Side-chain changes on a mini-binder for a DinB superfamily protein

The chemical problem at this site is that it asks for several things at once. The target is a DinB superfamily protein from Bacillaceae (the sequence shown may be one domain of it). The patch facing the binder has a greasy, aromatic middle edged with histidines, a pair of lysines on one side, and glutamates scattered around the rest. A binder has to bury hydrophobic side chains in the middle while matching charge and polarity at the rim. All structures and binding outcomes below came out of a model; nothing here was measured at the bench.

Target sequence: MTKEEIRQAHLGYLNWIDSLSKLNEEKANTPYKTGKWSPNEIIMHLAEWDRFTLVQRIPSMREGEKLEAFPNFEAFNAKAATLAHEQTFKETLSYAKQQRQKIMEQLEAITEVEWDKVFYIGDHKETIRNYFTSFVEHDYHHRVQISTE
Starting binder, 70 residues: MDIKKLSADEVKRRMMILMMFPGGKGSKPVDEKEFKDAFFHSNDAEELQKVLAKMVENYLDEDDQEIFLQ

This is the structural model for those sequences.
Amino acid sequence: MTKEEIRQAHLGYLNWIDSLSKLNEEKANTPYKTGKWSPNEIIMHLAEWDRFTLVQRIPSMREGEKLEAFPNFEAFNAKAATLAHEQTFKETLSYAKQQRQKIMEQLEAITEVEWDKVFYIGDHKETIRNYFTSFVEHDYHHRVQISTE
Amino acid sequence: MDIKKLSADEVKRRMMILMMFPGGKGSKPVDEKEFKDAFFHSNDAEELQKVLAKMVENYLDEDDQEIFLQ
């Protein structure tokens, strides 16, 4: 994806978050299907990966830098779901919007030429462009799960 | 998507997305060692495709498989 396409996808994500305010707290804390996560848990999961990206990744996304490998995914995802239970859905939406807006501000400050420079997650070659292209796709998978239809 | 048509880099991207994909309560635990071994130590598209297909089958139920494989 281009830098502009990713910016537009992030704007679409913010609009989607705003649209979820129409879900009441009971609906938002009901699993989207039996045995699955609720909308509140899913949005907190997206927000916590954004916080991880903002704090642990973006500051070190520089040419030739070697970032630490992934956290334990199961533990990270389970903790995000637990954090959702400690607040209202409205609070979760506000938090998710704030984390994504901070990412958008950081990415706007990064020049187009830096978007294709190689850094590493462990031994895996990565770029800013490919990293955020993957996260846009991750967003869409979860948007399908929460479909209000 | 057809996993057998993905490049090595495309498979690795999908493996990462799957690891971030919440399975909900009662989902099978993902073997993070198998993920890490393939993700960091292989660049063979066919090998990676087999690992991703196994992860999709073992980690996701049928409904989440449909969403993931769109």

In the starting model, the binder's helix 1 set M20 against the target's W49, F73, F135 and H138. Its helix 2 put F40 near the target's F70 and H124, and acids late in the chain (D61, D63, D64) faced the target's K33 and K36. Each step below was tried on the parent, meaning the best design up to that point.

Step 1. The changes were E32Q/F68T. In the parent, E32 on helix 2 lay against the target's N72 and F73 and hydrogen-bonded to the backbone of F73 and E74, while F68 on helix 4 rested on the target's H141. Together the changes were predicted to be damaging, so the parent stayed. The model did not settle on a reliable placement for the complex, so new contacts can't be read. Losing an aromatic ring at 68 may have hurt, but this pair cannot show which change mattered.

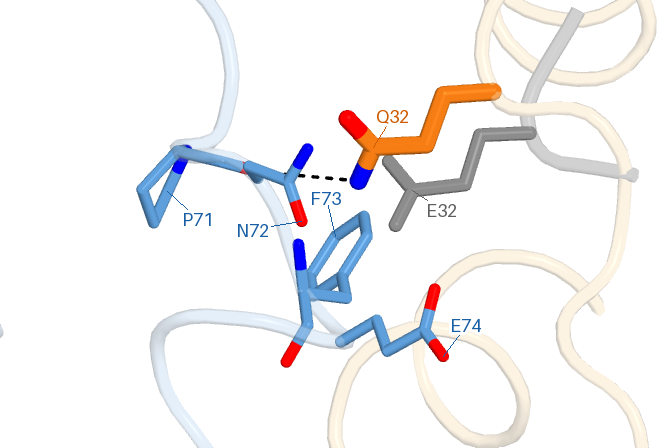
Close-up of E32Q near the target's N72, F73 and E74, with the old side chain in gray, the new one in orange and the target's residues in blue. These views use one predicted model apiece and draw its polar contacts as dashes; a bond that most other predictions lack is treated as absent in the text.

Step 2. The changes were M16F/P22G/E32Q. M16 on helix 1 touched the target's F70, P22 in the following loop sat against W37, H45 and H142, and E32 made the contacts described in step 1. Predicted binding was stronger, and this triple became the parent. F16 now reached the target's Y131 and S134 as well as F70. G22 kept only a faint contact with N77, and Q32 hydrogen-bonded to N72 and E74 while still lying on F73. One plausible reason is that neutral Q32 avoids putting a negative charge beside the target's E74, though the three changes can't be separated.

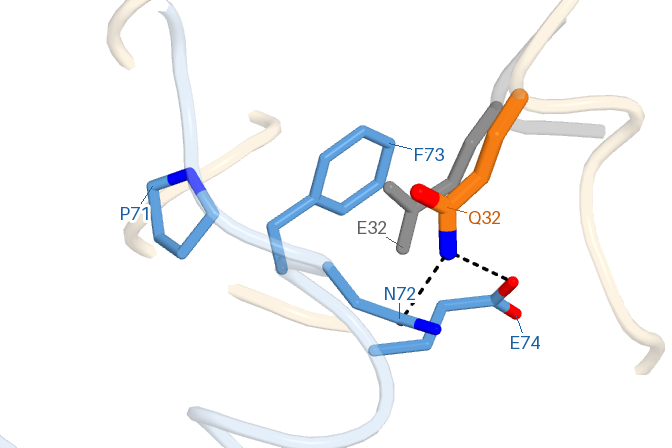
Close-up of E32Q beside the target's N72, F73 and E74.

Step 3. The change was F40Y, on helix 2. F40 lay against the target's A69, F70 and H124. The modelled interaction got much stronger, and the Y40 design became the parent. Y40 stayed on A69 and H124, added D123, and its side chain formed a hydrogen bond to the backbone of F70. Because this was a single change, the gain belongs to it: the likely reason is that tyrosine keeps the aromatic ring and adds a hydroxyl that can hydrogen-bond.

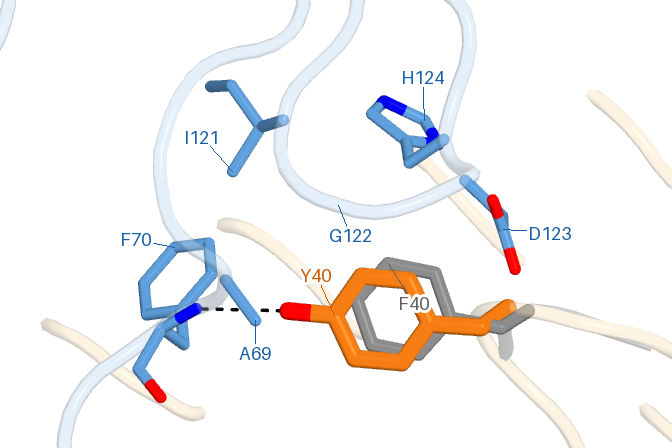
Close-up of F40Y with the target's A69, F70, D123 and H124.

Step 4. The changes were Q32R/Y40F. Q32 hydrogen-bonded to the target's N72 and E74 and to the backbone of F73, and Y40 had the contacts just described. The pair was expected to reduce affinity by a large margin, and the parent stayed. R32 did form a salt bridge with the target's E74, while F40 touched F70, D123 and H124 without the hydrogen bond. Since step 3 tested position 40 alone, losing the hydroxyl probably explains part of the drop; what R32 contributed remains open.

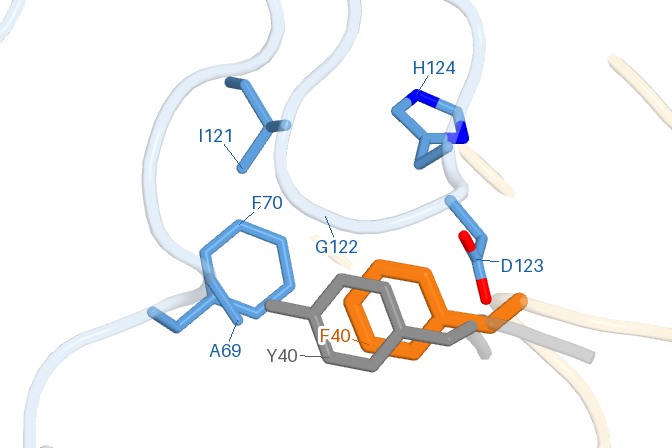
Close-up of Y40F with the target's A69, F70, D123 and H124.

Step 5. The change was D63N, on helix 4, where D63 formed a salt bridge with the target's K33. It was predicted to be tolerated, with binding about level, and the parent stayed. N63 had no lasting contact with the target. The neutral side chain gave up the charge pairing, so that salt bridge probably adds little by itself in this model.

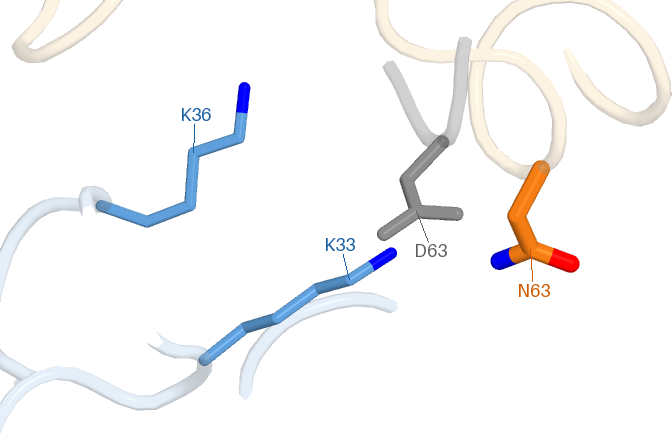
Close-up of D63N with the target's K33 and K36.

Step 6. The changes were R14Q/E57L/Y59G. R14 on helix 1 formed a salt bridge with the target's E137, Y59 on helix 3 lay on F73 and E74, and E57 touched nothing on the target. Predicted binding hardly moved, so the parent stayed. Q14 swapped the salt bridge for a hydrogen bond to E137, G59 lost its contacts, and L57 made none. A polar partner for E137 may be enough at position 14, but a gain and a loss could also be cancelling within the group.

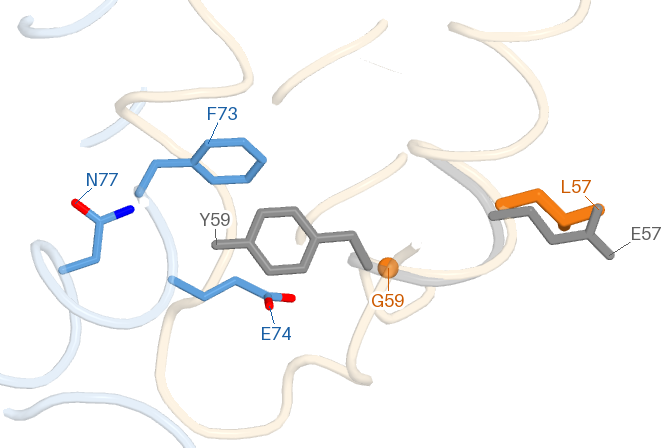
Close-up of Y59G and E57L near the target's F73, E74 and N77.

Step 7. The changes were K4S/K25E/G26E. K25, in the loop after helix 1, formed a salt bridge with the target's E41; K4 and G26 had no lasting contact with the target. The trio was predicted to be neutral overall, and the parent stayed. E25 and E26 both formed backbone-to-backbone hydrogen bonds with the target's G35, E26 also lay against that glycine, and S4 stayed clear of the target. These new bonds may have made up for the lost salt bridge.

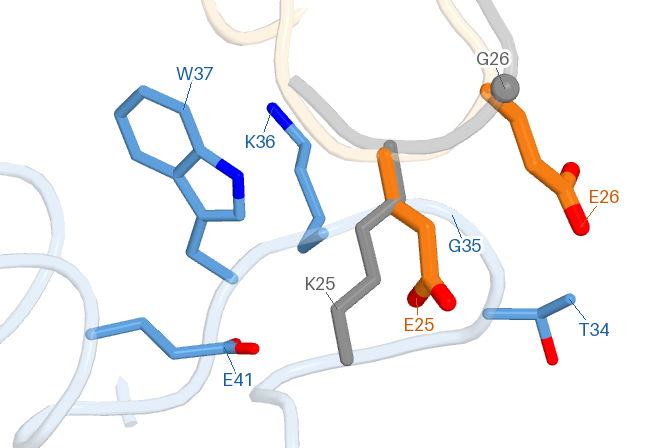
Close-up of K25E and G26E with the target's G35, K36, W37 and E41.

Step 8. The changes were K25E/H41K. K25 again paired with the target's E41, and the binder's H41, on helix 2, lay against the target's D123. Together they were expected to help, and this design became the parent. E25 now rested on the target's G35, while K41 reached nothing on the target. An acid at 25 may suit the nearby lysine K36, but the listed contacts don't really account for the gain, and neither change was tested alone.

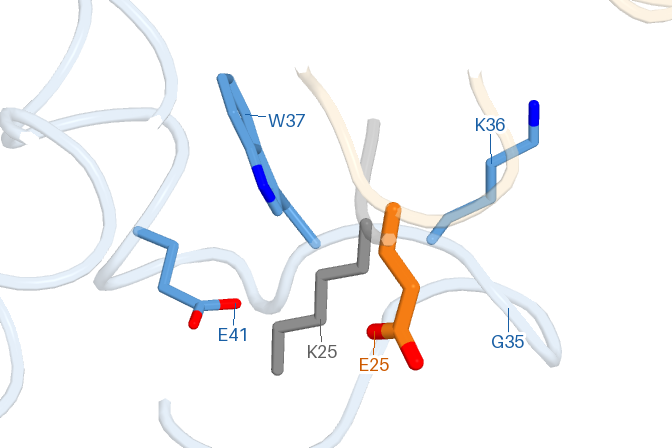
Close-up of K25E with the target's G35, K36, W37 and E41.

Step 9. The change was R14K, at the helix 1 residue whose salt bridge held the target's E137. Affinity was expected to stay about where it was, so the parent was kept. K14 formed the same salt bridge with E137. The simplest reading is that positive charge was preserved, which fits the tolerance of polar Q14 in step 6.

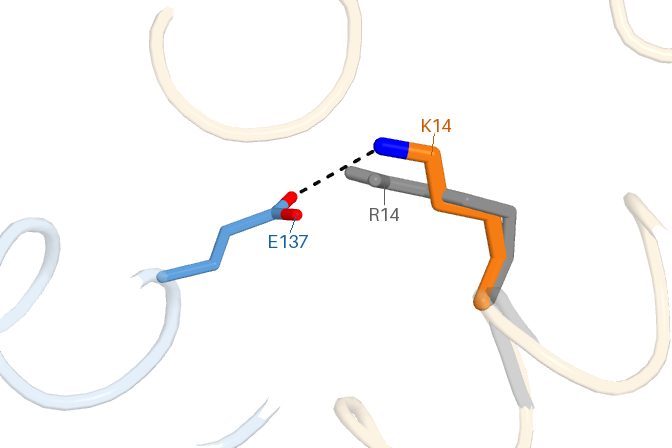
Close-up of R14K with the target's E137.

Step 10. The change was M20S. M20, on helix 1, lay against the target's W49, F135 and H138, and its backbone hydrogen-bonded to H45. The change was predicted to be severely damaging, and the parent stayed. S20 touched only H138 and made a backbone hydrogen bond to H142 instead. The likely reason is size and polarity: serine is too small and too polar to replace methionine against W49 and F135. As a single change, this is clear evidence within the model.

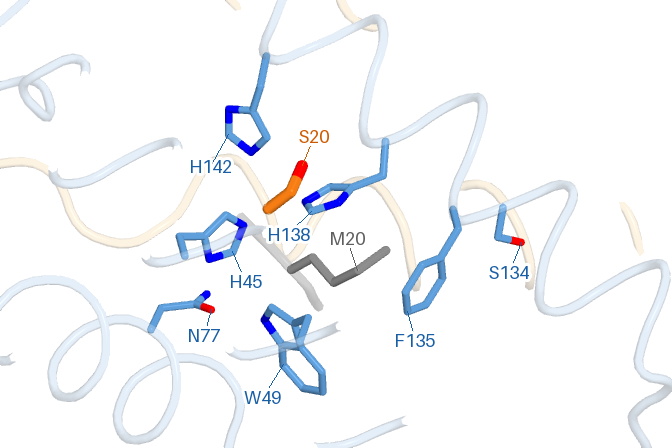
Close-up of M20S with the target's H45, W49, F135, H138 and H142.

Step 11. The changes were G22N/E25K. G22 made a backbone hydrogen bond to the target's N77, and E25 rested on G35. Predicted binding was far weaker, and the parent stayed. N22 lay against the target's W37 and lost the bond to N77, while K25 still touched G35. Returning a positive charge near the target's K36 may have hurt, but the asparagine could equally be to blame.

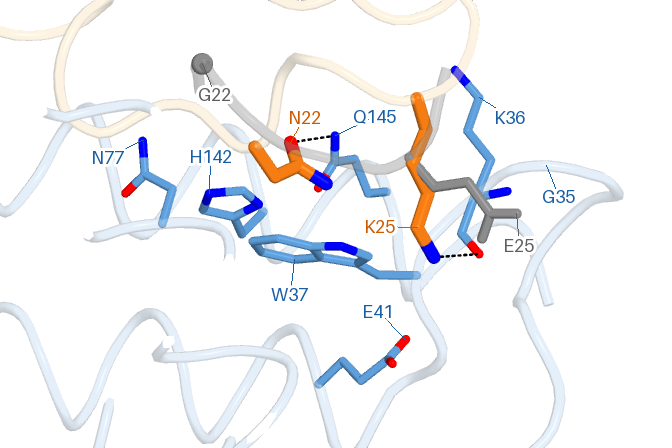
Close-up of E25K and G22N with the target's G35, K36, W37 and N77.

Step 12. The changes were R13K/G23D. R13 on helix 1 formed a salt bridge with the target's E126 and hydrogen bonds to S134 and the backbone of N130; G23 in the loop made only light contact with W37, E74 and A78. The modelled interaction got weaker, and the parent stayed. K13 paired with the target's E137 instead, and D23 gained a salt bridge with K36 and contact with W37. Lysine can make fewer hydrogen bonds than arginine, which may explain the loss despite the new pairing at 23.

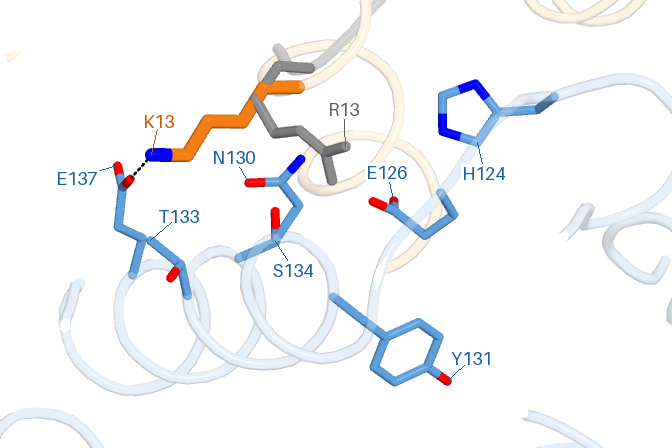
Close-up of R13K with the target's E126, N130, S134 and E137.

Step 13. The change was F68Y, on helix 4, where F68 lightly touched the target's H141. It was expected to hurt, and the parent stayed. Y68 kept the same light touch, so the local contact doesn't explain the result. Elsewhere the model lost R13's bond to the backbone of N130 and G22's backbone bond to N77, but why a hydroxyl at 68 would cause that is unclear.

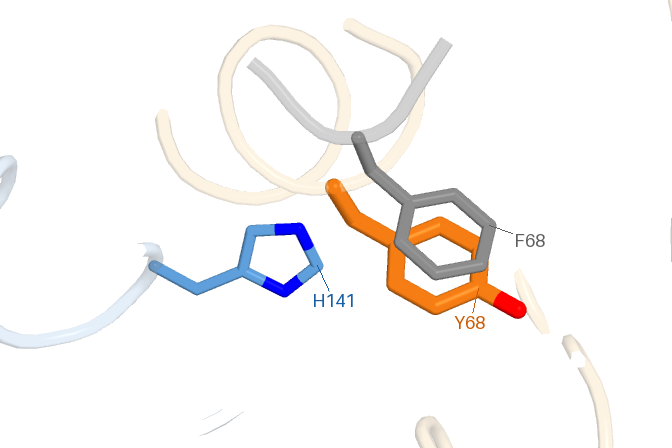
Close-up of F68Y with the target's H141.

Step 14. The changes were E25D/F39V/D63G. E25 rested on the target's G35, F39 on helix 2 lay on H124, and D63 paired with K33. The trio was predicted to be strongly damaging, and the parent stayed. D25 only grazed G35, K36 and W37, V39 only grazed H124, and G63 had no lasting contact. Smaller side chains at all three positions probably left the interface thinner. D63N was tolerated in step 5, so the lost salt bridge alone is an unlikely culprit.

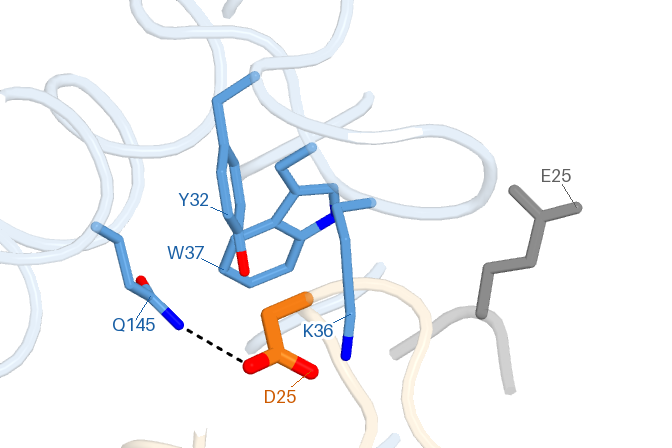
Close-up of E25D with the target's Y32, K36, W37 and Q145, the old binder laid onto the new pose.

Step 15. The changes were E25Q/D61E. E25 touched the target's G35, and D61, in the loop before helix 4, formed salt bridges with K33 and K36. The pair was expected to reduce affinity, and the parent stayed. Q25 moved onto K36 and W37 with a backbone hydrogen bond to K36; E61 kept K36 but lost K33. D63 and D64 also lost their salt bridges with the target's lysines, so weaker charge pairing is a reasonable inference, without saying which change caused it.

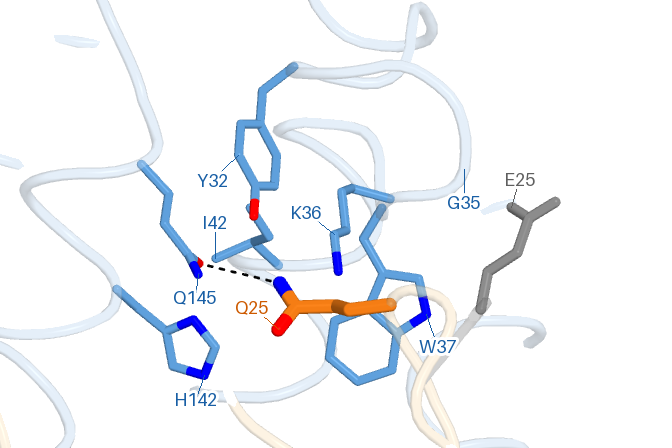
Close-up of E25Q with the target's G35, K36 and W37.

Step 16. The changes were F16M/I17V/G22V. F16 lay on the target's F70, Y131, S134 and F135, I17 on S134 and E137, and G22 made its backbone hydrogen bond to N77. Predicted binding was weaker, and the parent stayed. M16 kept only F70 and Y131, V17 held its contacts and added H138, and V22 kept the bond while touching F73. Losing the aromatic ring at 16 may be the cause, in line with step 2, but again the changes came as a group.

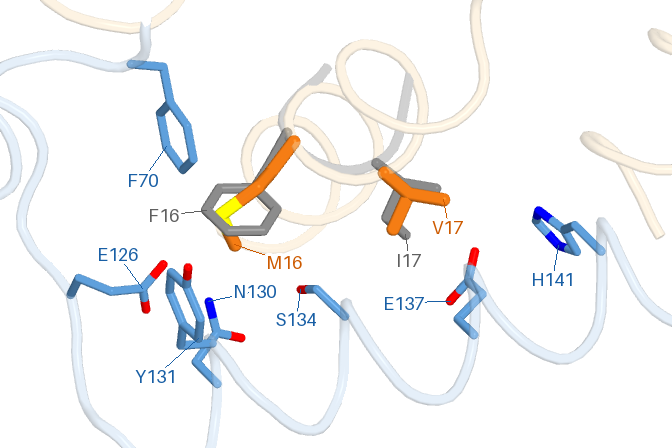
Close-up of F16M and I17V with the target's F70, Y131, S134 and E137.

Step 17. The changes were G23A/F35M. G23 made light contact with the target's W37, E74 and A78, and F35 on helix 2 lay against F73. The pair was predicted to be highly damaging, and the parent stayed. A23 now rested on E74, but M35 had no lasting contact with the target. Losing the aromatic contact with F73 is the likelier reason, though G23A wasn't tested separately.

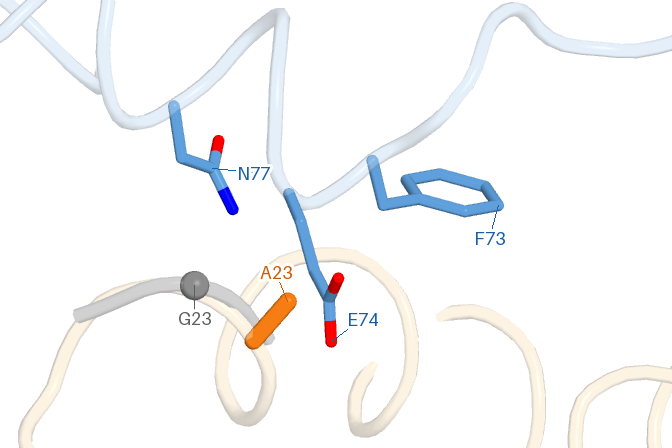
Close-up of G23A with the target's F73, E74 and N77.

The best design overall was therefore the parent set in step 8, which carries M16F/P22G/E32Q, F40Y and K25E/H41K. Its predicted binding is far stronger than the starting design's.

Final binder: MDIKKLSADEVKRRMFILMMFGGGEGSKPVDQKEFKDAFYKSNDAEELQKVLAKMVENYLDEDDQEIFLQ

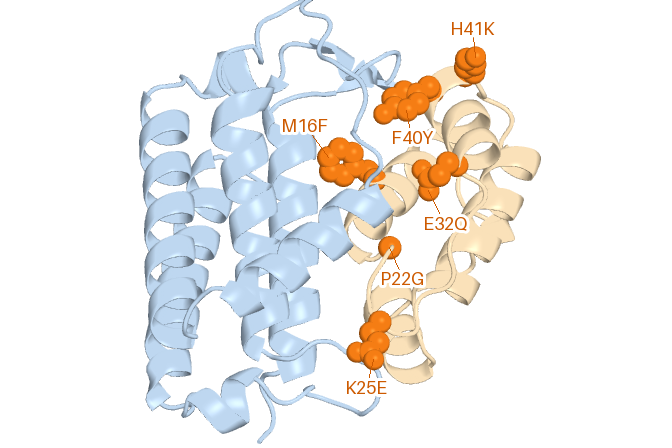
The whole final complex, with the target in pale blue, the binder in pale orange and the side chains that differ from the start as orange spheres.

What this target wants from a binder, as far as the predictions go, is a greasy core with a carefully matched rim. The firmest lessons come from single changes. Position 20 needs a sizeable hydrophobic side chain against the target's W49 and F135, and serine there should be avoided. Position 40 favors tyrosine, which pairs an aromatic ring with a hydrogen bond to the backbone of F70. Position 68 favors phenylalanine over tyrosine, for reasons the contacts don't show. Position 14 is forgiving: lysine was tolerated alone and glutamine within a group, both still engaging E137. Position 63 also tolerated asparagine.

The other lessons are less certain, because the changes came together. The predictions lean toward phenylalanine at 16, 35 and 39, facing F70, F73 and H124, and toward arginine at 13, which reaches E126, N130 and S134. They lean toward glutamate at 25 and aspartate at 61, near the target's lysines, and toward glycine at 22 and 23. Glutamine at 32 sits well beside E74 in the best design, but it was also part of a losing pair. What the predictions most advise against is shrinking the hydrophobic contacts or trading away the hydroxyl at 40.